# Side-chain chemistry at an antibody interface with TonB

The site considered here, on the energy transducer TonB from Sphingomonas, poses a problem of mixed chemistry. Its strands and helices expose hydrophobic side chains among acidic and basic ones, so a binder must cover nonpolar surface without burying charges that lack partners. All structures and outcomes below are computed predictions, plausible but untested by measurement.

Target sequence: MDETPPRWLRGRLNDGDYPGAVGEAGIHGTVTVKFMVWTDGRVRTCEILRSSGNPTLDDTTCRLIQKRFRYRPSLDADGHPVPAWLIENHEWVIQGG

Starting antibody Fv: VH: EVQLQQSGAELVKAGASVKLSCPASGLTFKDHSMHWVKQRPEQGLEWIGRIYPGYGYTKFDPKFQGKATITADTSSNTAYLQLSSLTSEDTAVYYCARIDRAGLAYWGQGTTLTVSS VL: DIQMTQSSSSFSVSLGDRVTITCKATEDIYEYLAWYQQKPGSAPRLLISGASHLHTGVPSRFSGSGSGKDYTLSITSLQTEDVATYYCQQDFDSPYTFGGGTKLEIK

Computed backbone of the complex, before any changes:
Amino acid sequence: MDETPPRWLRGRLNDGDYPGAVGEAGIHGTVTVKFMVWTDGRVRTCEILRSSGNPTLDDTTCRLIQKRFRYRPSLDADGHPVPAWLIENHEWVIQGG
Amino acid sequence: EVQLQQSGAELVKAGASVKLSCPASGLTFKDHSMHWVKQRPEQGLEWIGRIYPGYGYTKFDPKFQGKATITADTSSNTAYLQLSSLTSEDTAVYYCARIDRAGLAYWGQGTTLTVSS
Amino acid sequence: DIQMTQSSSSFSVSLGDRVTITCKATEDIYEYLAWYQQKPGSAPRLLISGASHLHTGVPSRFSGSGSGKDYTLSITSLQTEDVATYYCQQDFDSPYTFGGGTKLEIK
Repeated sequence: MDETPPRWLRGRLNDGDYPGAVGEAGIHGTVTVKFMVWTDGRVRTCEILRSSGNPTLDDTTCRLIQKRFRYRPSLDADGHPVPAWLIENHEWVIQGG
Repeated sequence: EVQLQQSGAELVKAGASVKLSCPASGLTFKDHSMHWVKQRPEQGLEWIGRIYPGYGYTKFDPKFQGKATITADTSSNTAYLQLSSLTSEDTAVYYCARIDRAGLAYWGQGTTLTVSS
Repeated sequence: DIQMTQSSSSFSVSLGDRVTITCKATEDIYEYLAWYQQKPGSAPRLLISGASHLHTGVPSRFSGSGSGKDYTLSITSLQTEDVATYYCQQDFDSPYTFGGGTKLEIK
């Protein structure tokens, strides 16, 4: 109860990161992910919980979260960093090219 | 305390299908991914795929698309690997393994599948 | 797909040696790397995750390091129970591929 949650510091997903969208397509979807914020603020173990319906969006979401996201780690009651799980929804709206 | 108690050895004819089971105990089954790993006799480890049981999300190595199906039953805390159209290339030990925080922390004892002609 | 290469398939070693096993990825994996130990007839055992995080219950003579594409597992003061095959695995991007393994053999 005294633990503080991880706090996002930097890293984001942009619609331009979708690797397959040269034309249009109107690709849209929400990926639900679960990942661990480690004691060094890095992401570990990013897993897809709910698919967007597009495997490329699903894979891109975890890959970029692992690569880009940085957090202040969760702290226990004594202020020491501890690992913590986060669950997030990430919405992609690819409006075409 | 976490145990992955895999089903026993299988001897199956080429062309048939087989379904291997991995009942799990001592953990919250639906909240962690379960992986399957193939090891041919005297060969290395080969990742097949994974399932997140609570949501049913699956992912496979493309080499196993069409060969392998991974399912889970959260009421019995069991993950399954089904292999179809068996050939001699499918003769191997198949492990189930479970992620915890990072890495595959828990492994079943393996199920030996032998495919005969 | 990311391929993992362990350049040495085997080493002949002596008890008490310092042993270093290498693993190379075809692209950056940002320290998303695990090491496993496997003895004949047994399932693999997790040693290291996140390139350098020692798994609970693993002896402190094991350590992992590396970044980018190049990773190592080190064993200081080799013990008889360390005779095994060692595999790396990347868990950065699916499929989560293993290296080919490195077998340690006592001289």

Antibody residues carry the prefix HC (heavy chain) or LC (light chain), and unprefixed residues belong to TonB. Numbering is sequential along each chain and follows no antibody scheme. Each variant is made from and compared with the current lead, initially the starting Fv.

## 1. HC Ser33→Thr

For binding to TonB, HC Ser33→Thr is predicted to be harmful. Both side chains hydrogen-bond to Glu47 from CDR-H1, and threonine also rests against it. The added methyl group may crowd a polar contact that serine already satisfies.

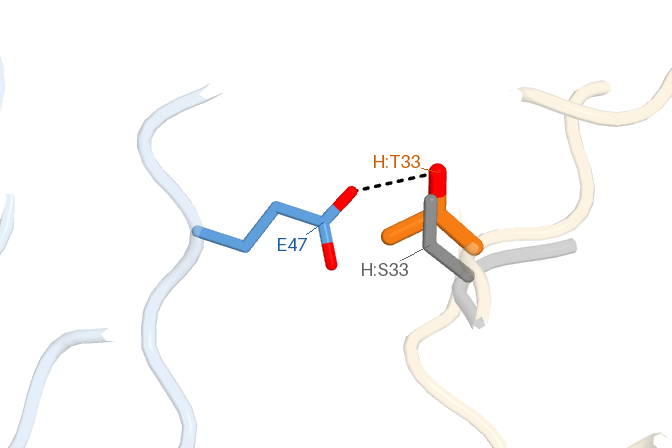
HC Ser33→Thr beside Glu47, with the old side chain gray, the new one orange and the target blue. Dashes in these pictures mark polar contacts in a single prediction; a bond that most other predictions lack is treated as absent in the text.

## 2. HC Tyr57→Arg + LC Gly50→Glu

With HC Tyr57→Arg + LC Gly50→Glu, the antibody is expected to grip TonB far worse. In the current lead, HC Tyr57 of CDR-H2 lies against Ile48 and Ser51, while LC Gly50 of CDR-L2 grazes Arg44. The variant cannot be placed reliably, and either the lost ring or the added charges could be responsible.

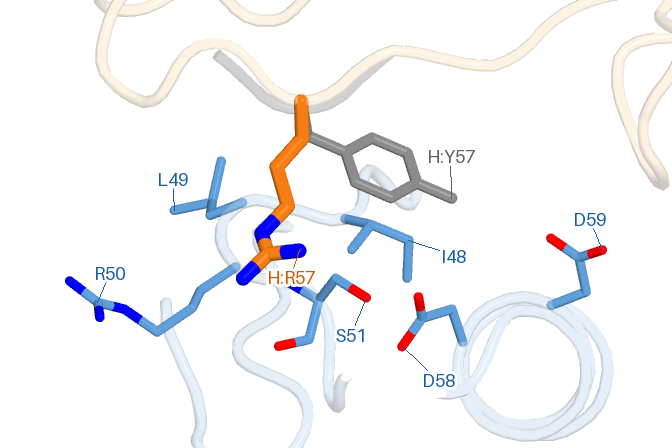
HC Tyr57→Arg, overlaid on the earlier pose, with target Ile48 to Ser51, Asp58 and Asp59.

## 3. LC Asp91→Tyr

Predicted affinity for the LC Asp91→Tyr variant falls steeply. This CDR-L3 aspartate only brushes Gln66, and the variant has no dependable binding geometry, so the contacts do not explain the loss. A bulky ring may not fit here.

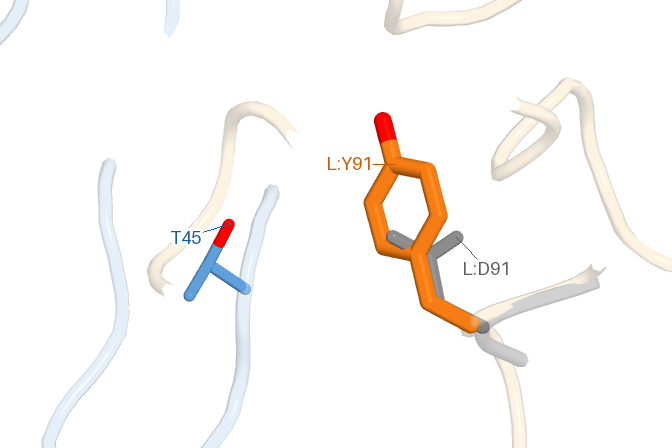
LC Asp91→Tyr, overlaid on the earlier pose, with Thr45.

## 4. HC Asp100→Asn + LC Tyr96→Arg

The pair HC Asp100→Asn + LC Tyr96→Arg is very harmful to modelled binding. HC Asp100 in CDR-H3 scarcely reaches Trp85, and LC Tyr96 in CDR-L3 has no consistent target partner. The variant's placement is uncertain, but its added positive charge may disturb the loops or suit this largely basic site poorly.

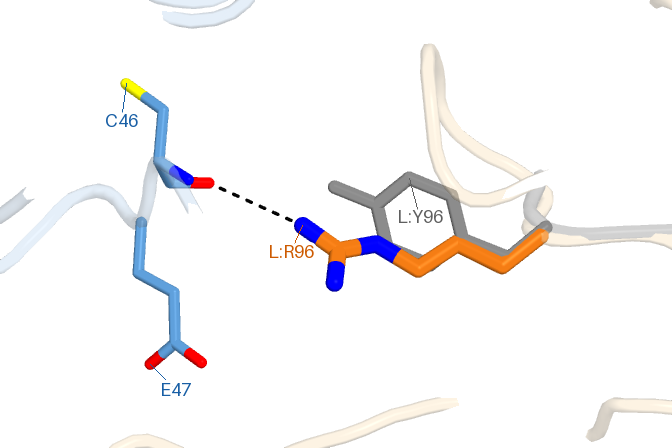
LC Tyr96→Arg with Cys46 and Glu47.

## 5. HC Ile99→Leu + HC Arg101→Ser

With HC Ile99→Leu + HC Arg101→Ser, the antibody is predicted to grip better, and this CDR-H3 variant becomes the current lead. Leucine keeps isoleucine's contact with Thr45 and also reaches Glu47, against which HC Arg50 now packs. Serine retains contact with Met36 but gives up arginine's packing against Trp38 and its backbone hydrogen bond to Thr45. A better leucine fit or the removal of a cation near a basic surface could outweigh those losses, although the two cannot be separated.

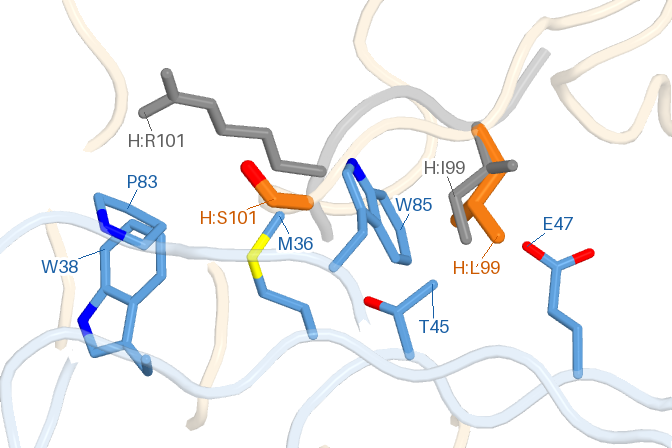
HC Ile99→Leu + HC Arg101→Ser among Met36, Trp38, Thr45 and Glu47.

## 6. HC Tyr57→Trp + LC Tyr96→Arg

Computed affinity for the HC Tyr57→Trp + LC Tyr96→Arg variant drops sharply, and no reliable complex emerges. The first substitution enlarges the ring lying against Ile48 and Ser51, and the second replaces a residue that just reaches Cys46. Both variants containing LC Arg96 fare badly, which casts suspicion on it without isolating its effect.

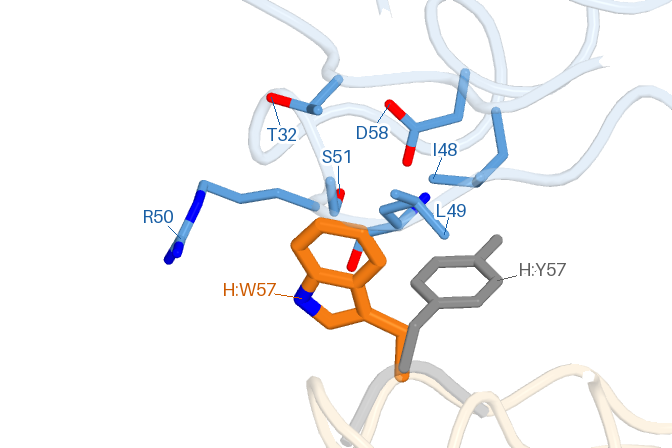
HC Tyr57→Trp, overlaid on the earlier pose, with target Thr32, Ile48 to Ser51 and Asp58.

## 7. HC Asp31→Asn + LC Tyr32→Ala

For predicted binding, HC Asp31→Asn + LC Tyr32→Ala is severely harmful. HC Asp31 in CDR-H1 bonds to Lys34 through its backbone, as asparagine could in principle. LC Tyr32 in CDR-L1 covers Val43 and Gln66 and hydrogen-bonds to their backbones, which an alanine side chain cannot do. The missing tyrosine seems the likelier cause, but the variant yields no trustworthy geometry to confirm this.

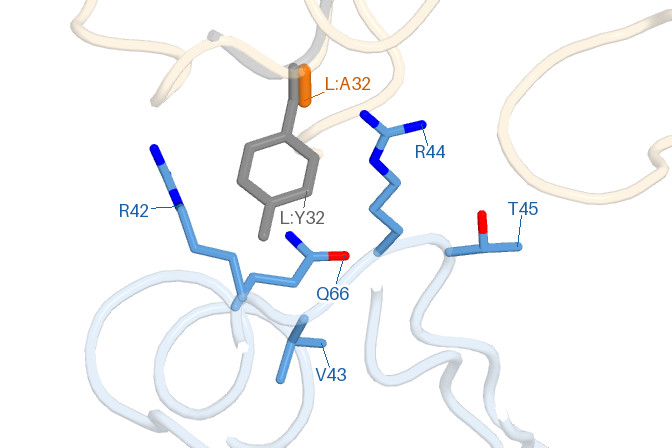
LC Tyr32→Ala, overlaid on the earlier pose, with Arg42 to Thr45 and Gln66.

## 8. HC Ala102→Pro

With HC Ala102→Pro, the modelled grip improves, and the substitution joins the current lead. Alanine has no steady partner on TonB, whereas proline nestles against Met36, Trp38 and Arg44, although HC Ser101 loses its packing with Met36. The ring plausibly supplies a compact nonpolar surface for this patch while restraining CDR-H3.

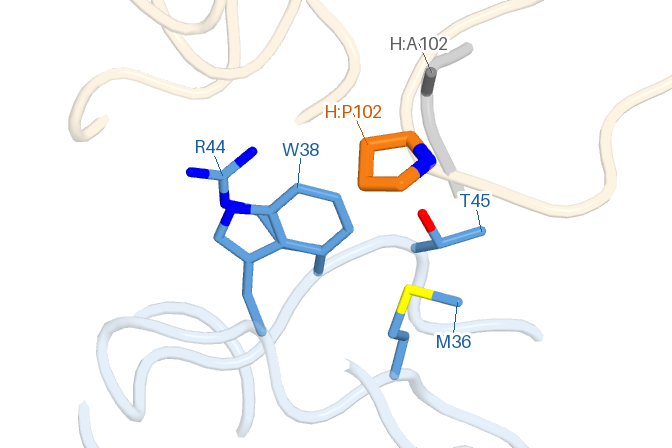
HC Ala102→Pro with Met36, Trp38, Arg44 and Thr45.

## 9. HC Tyr52→Asp + HC Asp100→Glu

Predicted affinity for the HC Tyr52→Asp + HC Asp100→Glu variant goes up, and both substitutions are carried forward. In CDR-H2, aspartate keeps the contact with Leu49 but loses tyrosine's hydrogen bond and packing with Lys34. HC Glu100, like its predecessor, only skims Met36 and Trp85.

The gains appear elsewhere: HC His32 now hydrogen-bonds to Lys34 and rests against Trp85, and HC His35 hydrogen-bonds to Glu47. The pair may let CDR-H1 settle closer to the target's strands, though neither substitution can be credited alone.

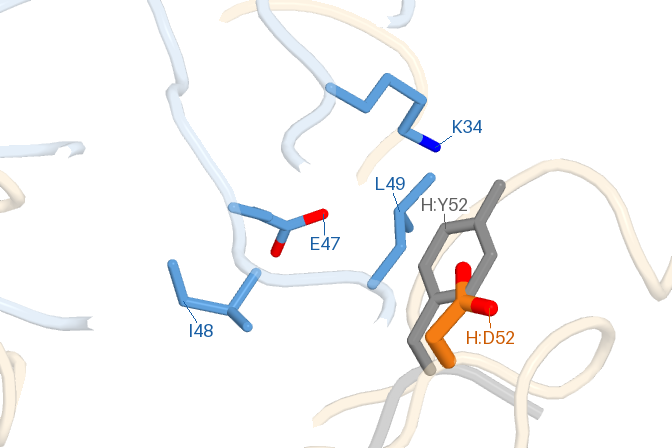
HC Tyr52→Asp with Lys34, Glu47, Ile48 and Leu49.

## 10. LC Tyr30→Asp + LC Pro95→Leu

For computed binding, LC Tyr30→Asp + LC Pro95→Leu is essentially inconsequential, and the current lead stands. In CDR-L1, aspartate preserves the backbone hydrogen bond to Arg42 and trades packing against Lys67 for a salt bridge with Arg42. Neither residue at LC position 95 in CDR-L3 steadily engages TonB. Nearby, LC Tyr96 gains a hydrogen bond to Glu47, while LC Asp93 loses both a salt bridge with Arg63 and a like-charge approach to Asp59. These changes appear to cancel.

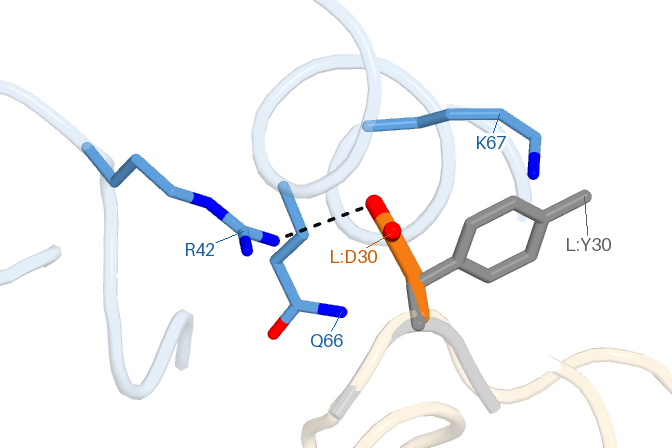
LC Tyr30→Asp with Arg42, Gln66 and Lys67.

## 11. HC Pro102→Ile

With HC Pro102→Ile, the antibody is expected to hold TonB far less tightly. Isoleucine still meets Trp38 and Arg44 but misses Met36. HC Ser101 gains a backbone hydrogen bond to Thr45, yet the bonds from HC His32 to Lys34 and HC His35 to Glu47 disappear. Since isoleucine is amply hydrophobic, proline's advantage probably lies in its shape and backbone constraint.

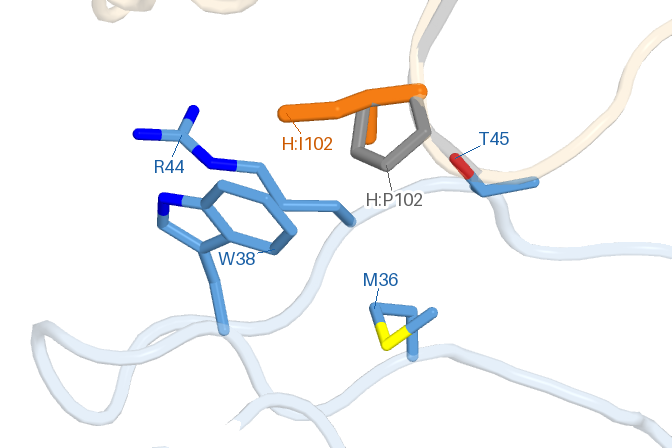
HC Pro102→Ile with Met36, Trp38, Arg44 and Thr45.

## 12. HC Arg50→Trp + HC Leu99→Thr

Predicted affinity for the HC Arg50→Trp + HC Leu99→Thr variant falls greatly, and its orientation on TonB is unresolved. In the current lead, HC Arg50 of CDR-H2 lies along Glu47, forms a salt bridge with it and hydrogen-bonds to the Ile48 backbone, while HC Leu99 touches Thr45. Tryptophan cannot replace the charge, a likely source of the loss, although the smaller, more polar threonine may contribute.

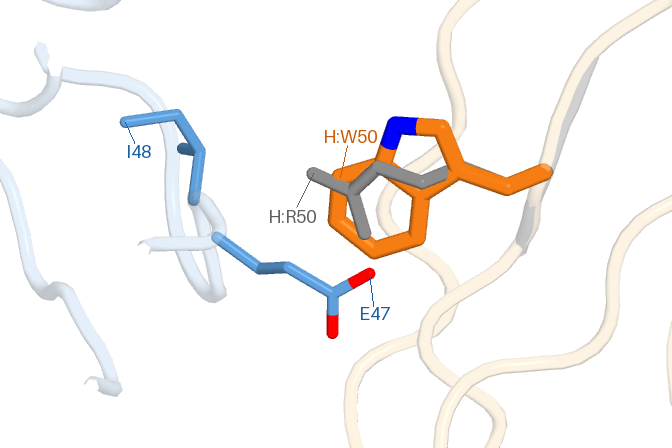
HC Arg50→Trp, overlaid on the earlier pose, with Glu47 and Ile48.

## 13. HC Tyr57→Leu

HC Tyr57→Leu is harmful to modelled binding. Tyrosine spans Ile48, Leu49 and Ser51, whereas leucine reaches only Ile48. The hydrogen bonds from HC His35 to Glu47 and HC Arg50 to Ile48 also vanish, as does the contact of LC Phe92 with Lys67. A broad, flat ring may help seat the wider interface.

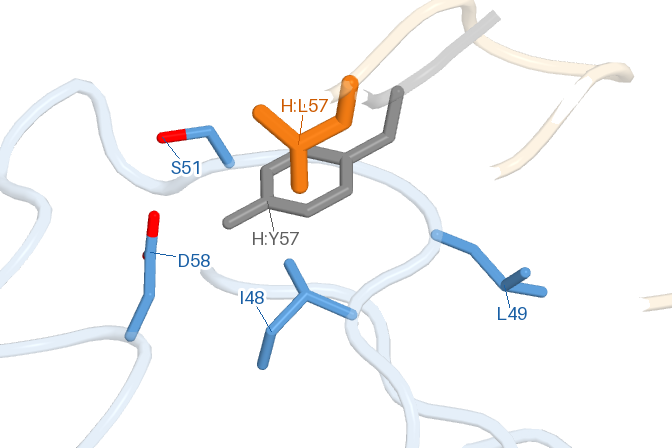
HC Tyr57→Leu with Ile48, Leu49, Ser51 and Asp58.

## 14. HC Ser101→Pro

With HC Ser101→Pro, the predicted grip weakens. Proline presses against Met36, Thr45 and Trp85, which serine only grazes, but hydrogen bonds are lost from HC His32 to Lys34, HC His35 to Glu47 and HC Arg50 to Ile48. Consecutive prolines may reshape CDR-H3, gaining local packing at the expense of the polar network.

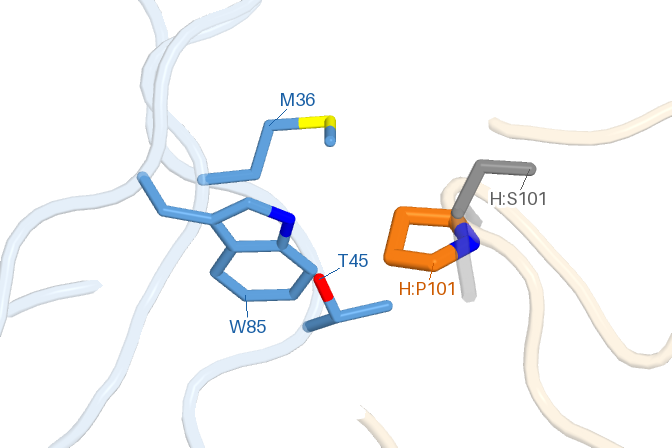
HC Ser101→Pro with Met36, Thr45 and Trp85.

## 15. LC Tyr30→Asp + LC Tyr32→Ala

Expected affinity for the LC Tyr30→Asp + LC Tyr32→Ala variant goes down. LC Asp30 gives up Lys67, keeps its backbone bond to Arg42, and adds a salt bridge there and a backbone bond to Arg44. LC Glu31 also pairs with Arg44, and HC Leu99 reaches Trp85. LC Ala32, however, abandons Val43 and Gln66 and merely brushes Arg44. Because LC Asp30 is tolerated in variant 10, the loss of LC Tyr32 is the more probable cause.

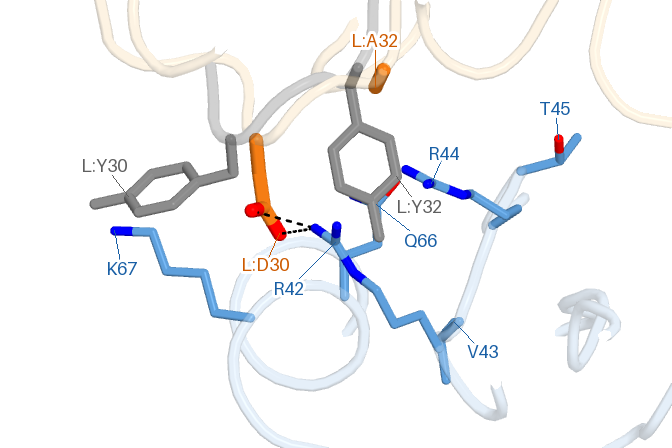
LC Tyr30→Asp + LC Tyr32→Ala with Arg42 to Thr45, Gln66 and Lys67.

## The resulting design and the site's preferences

Variant 9 is the best design overall and is predicted to bind far better than the starting Fv. It carries HC Tyr52→Asp + HC Ile99→Leu + HC Asp100→Glu + HC Arg101→Ser + HC Ala102→Pro, with the light chain unchanged.

Final sequence: VH: EVQLQQSGAELVKAGASVKLSCPASGLTFKDHSMHWVKQRPEQGLEWIGRIDPGYGYTKFDPKFQGKATITADTSSNTAYLQLSSLTSEDTAVYYCARLESPGLAYWGQGTTLTVSS VL: DIQMTQSSSSFSVSLGDRVTITCKATEDIYEYLAWYQQKPGSAPRLLISGASHLHTGVPSRFSGSGSGKDYTLSITSLQTEDVATYYCQQDFDSPYTFGGGTKLEIK

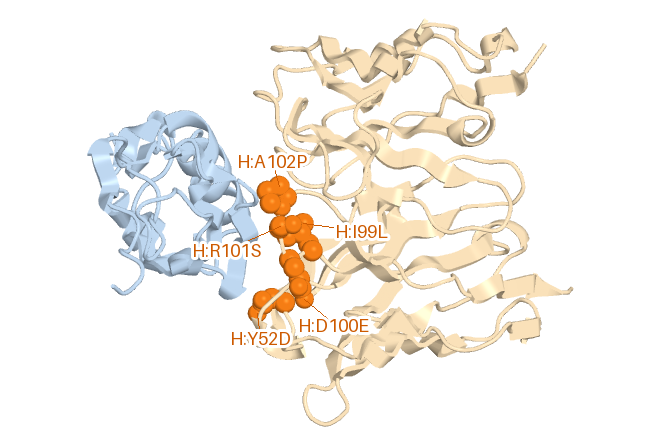
The final complex, with TonB pale blue, the antibody pale orange and side chains that differ from the start as orange spheres.

The predictions favor a polar network around Glu47, built from a cation at HC position 50, a small hydroxyl side chain at HC 33 and histidine at HC 35, with HC His32 engaging Lys34. Around it they favor well-fitted rings: proline at HC 102 against Met36, Trp38 and Arg44, tyrosine at HC 57 across Ile48, Leu49 and Ser51, and tyrosine at LC 32 against Val43 and Gln66. LC Phe92 against the helix and the salt bridges of HC Lys59 and LC Glu31 also feature, though these residues are never varied. HC Leu99 with HC Ser101, and HC Asp52 with HC Glu100, are supported only as pairs.

The same predictions argue against threonine at HC 33, leucine at HC 57, proline at HC 101, isoleucine at HC 102, tyrosine at LC 91 and, less certainly, arginine at LC 96. Extra packing or salt bridges are not expected to help where they come at the cost of the hydrogen bonds to Lys34, Glu47 and the target's backbone.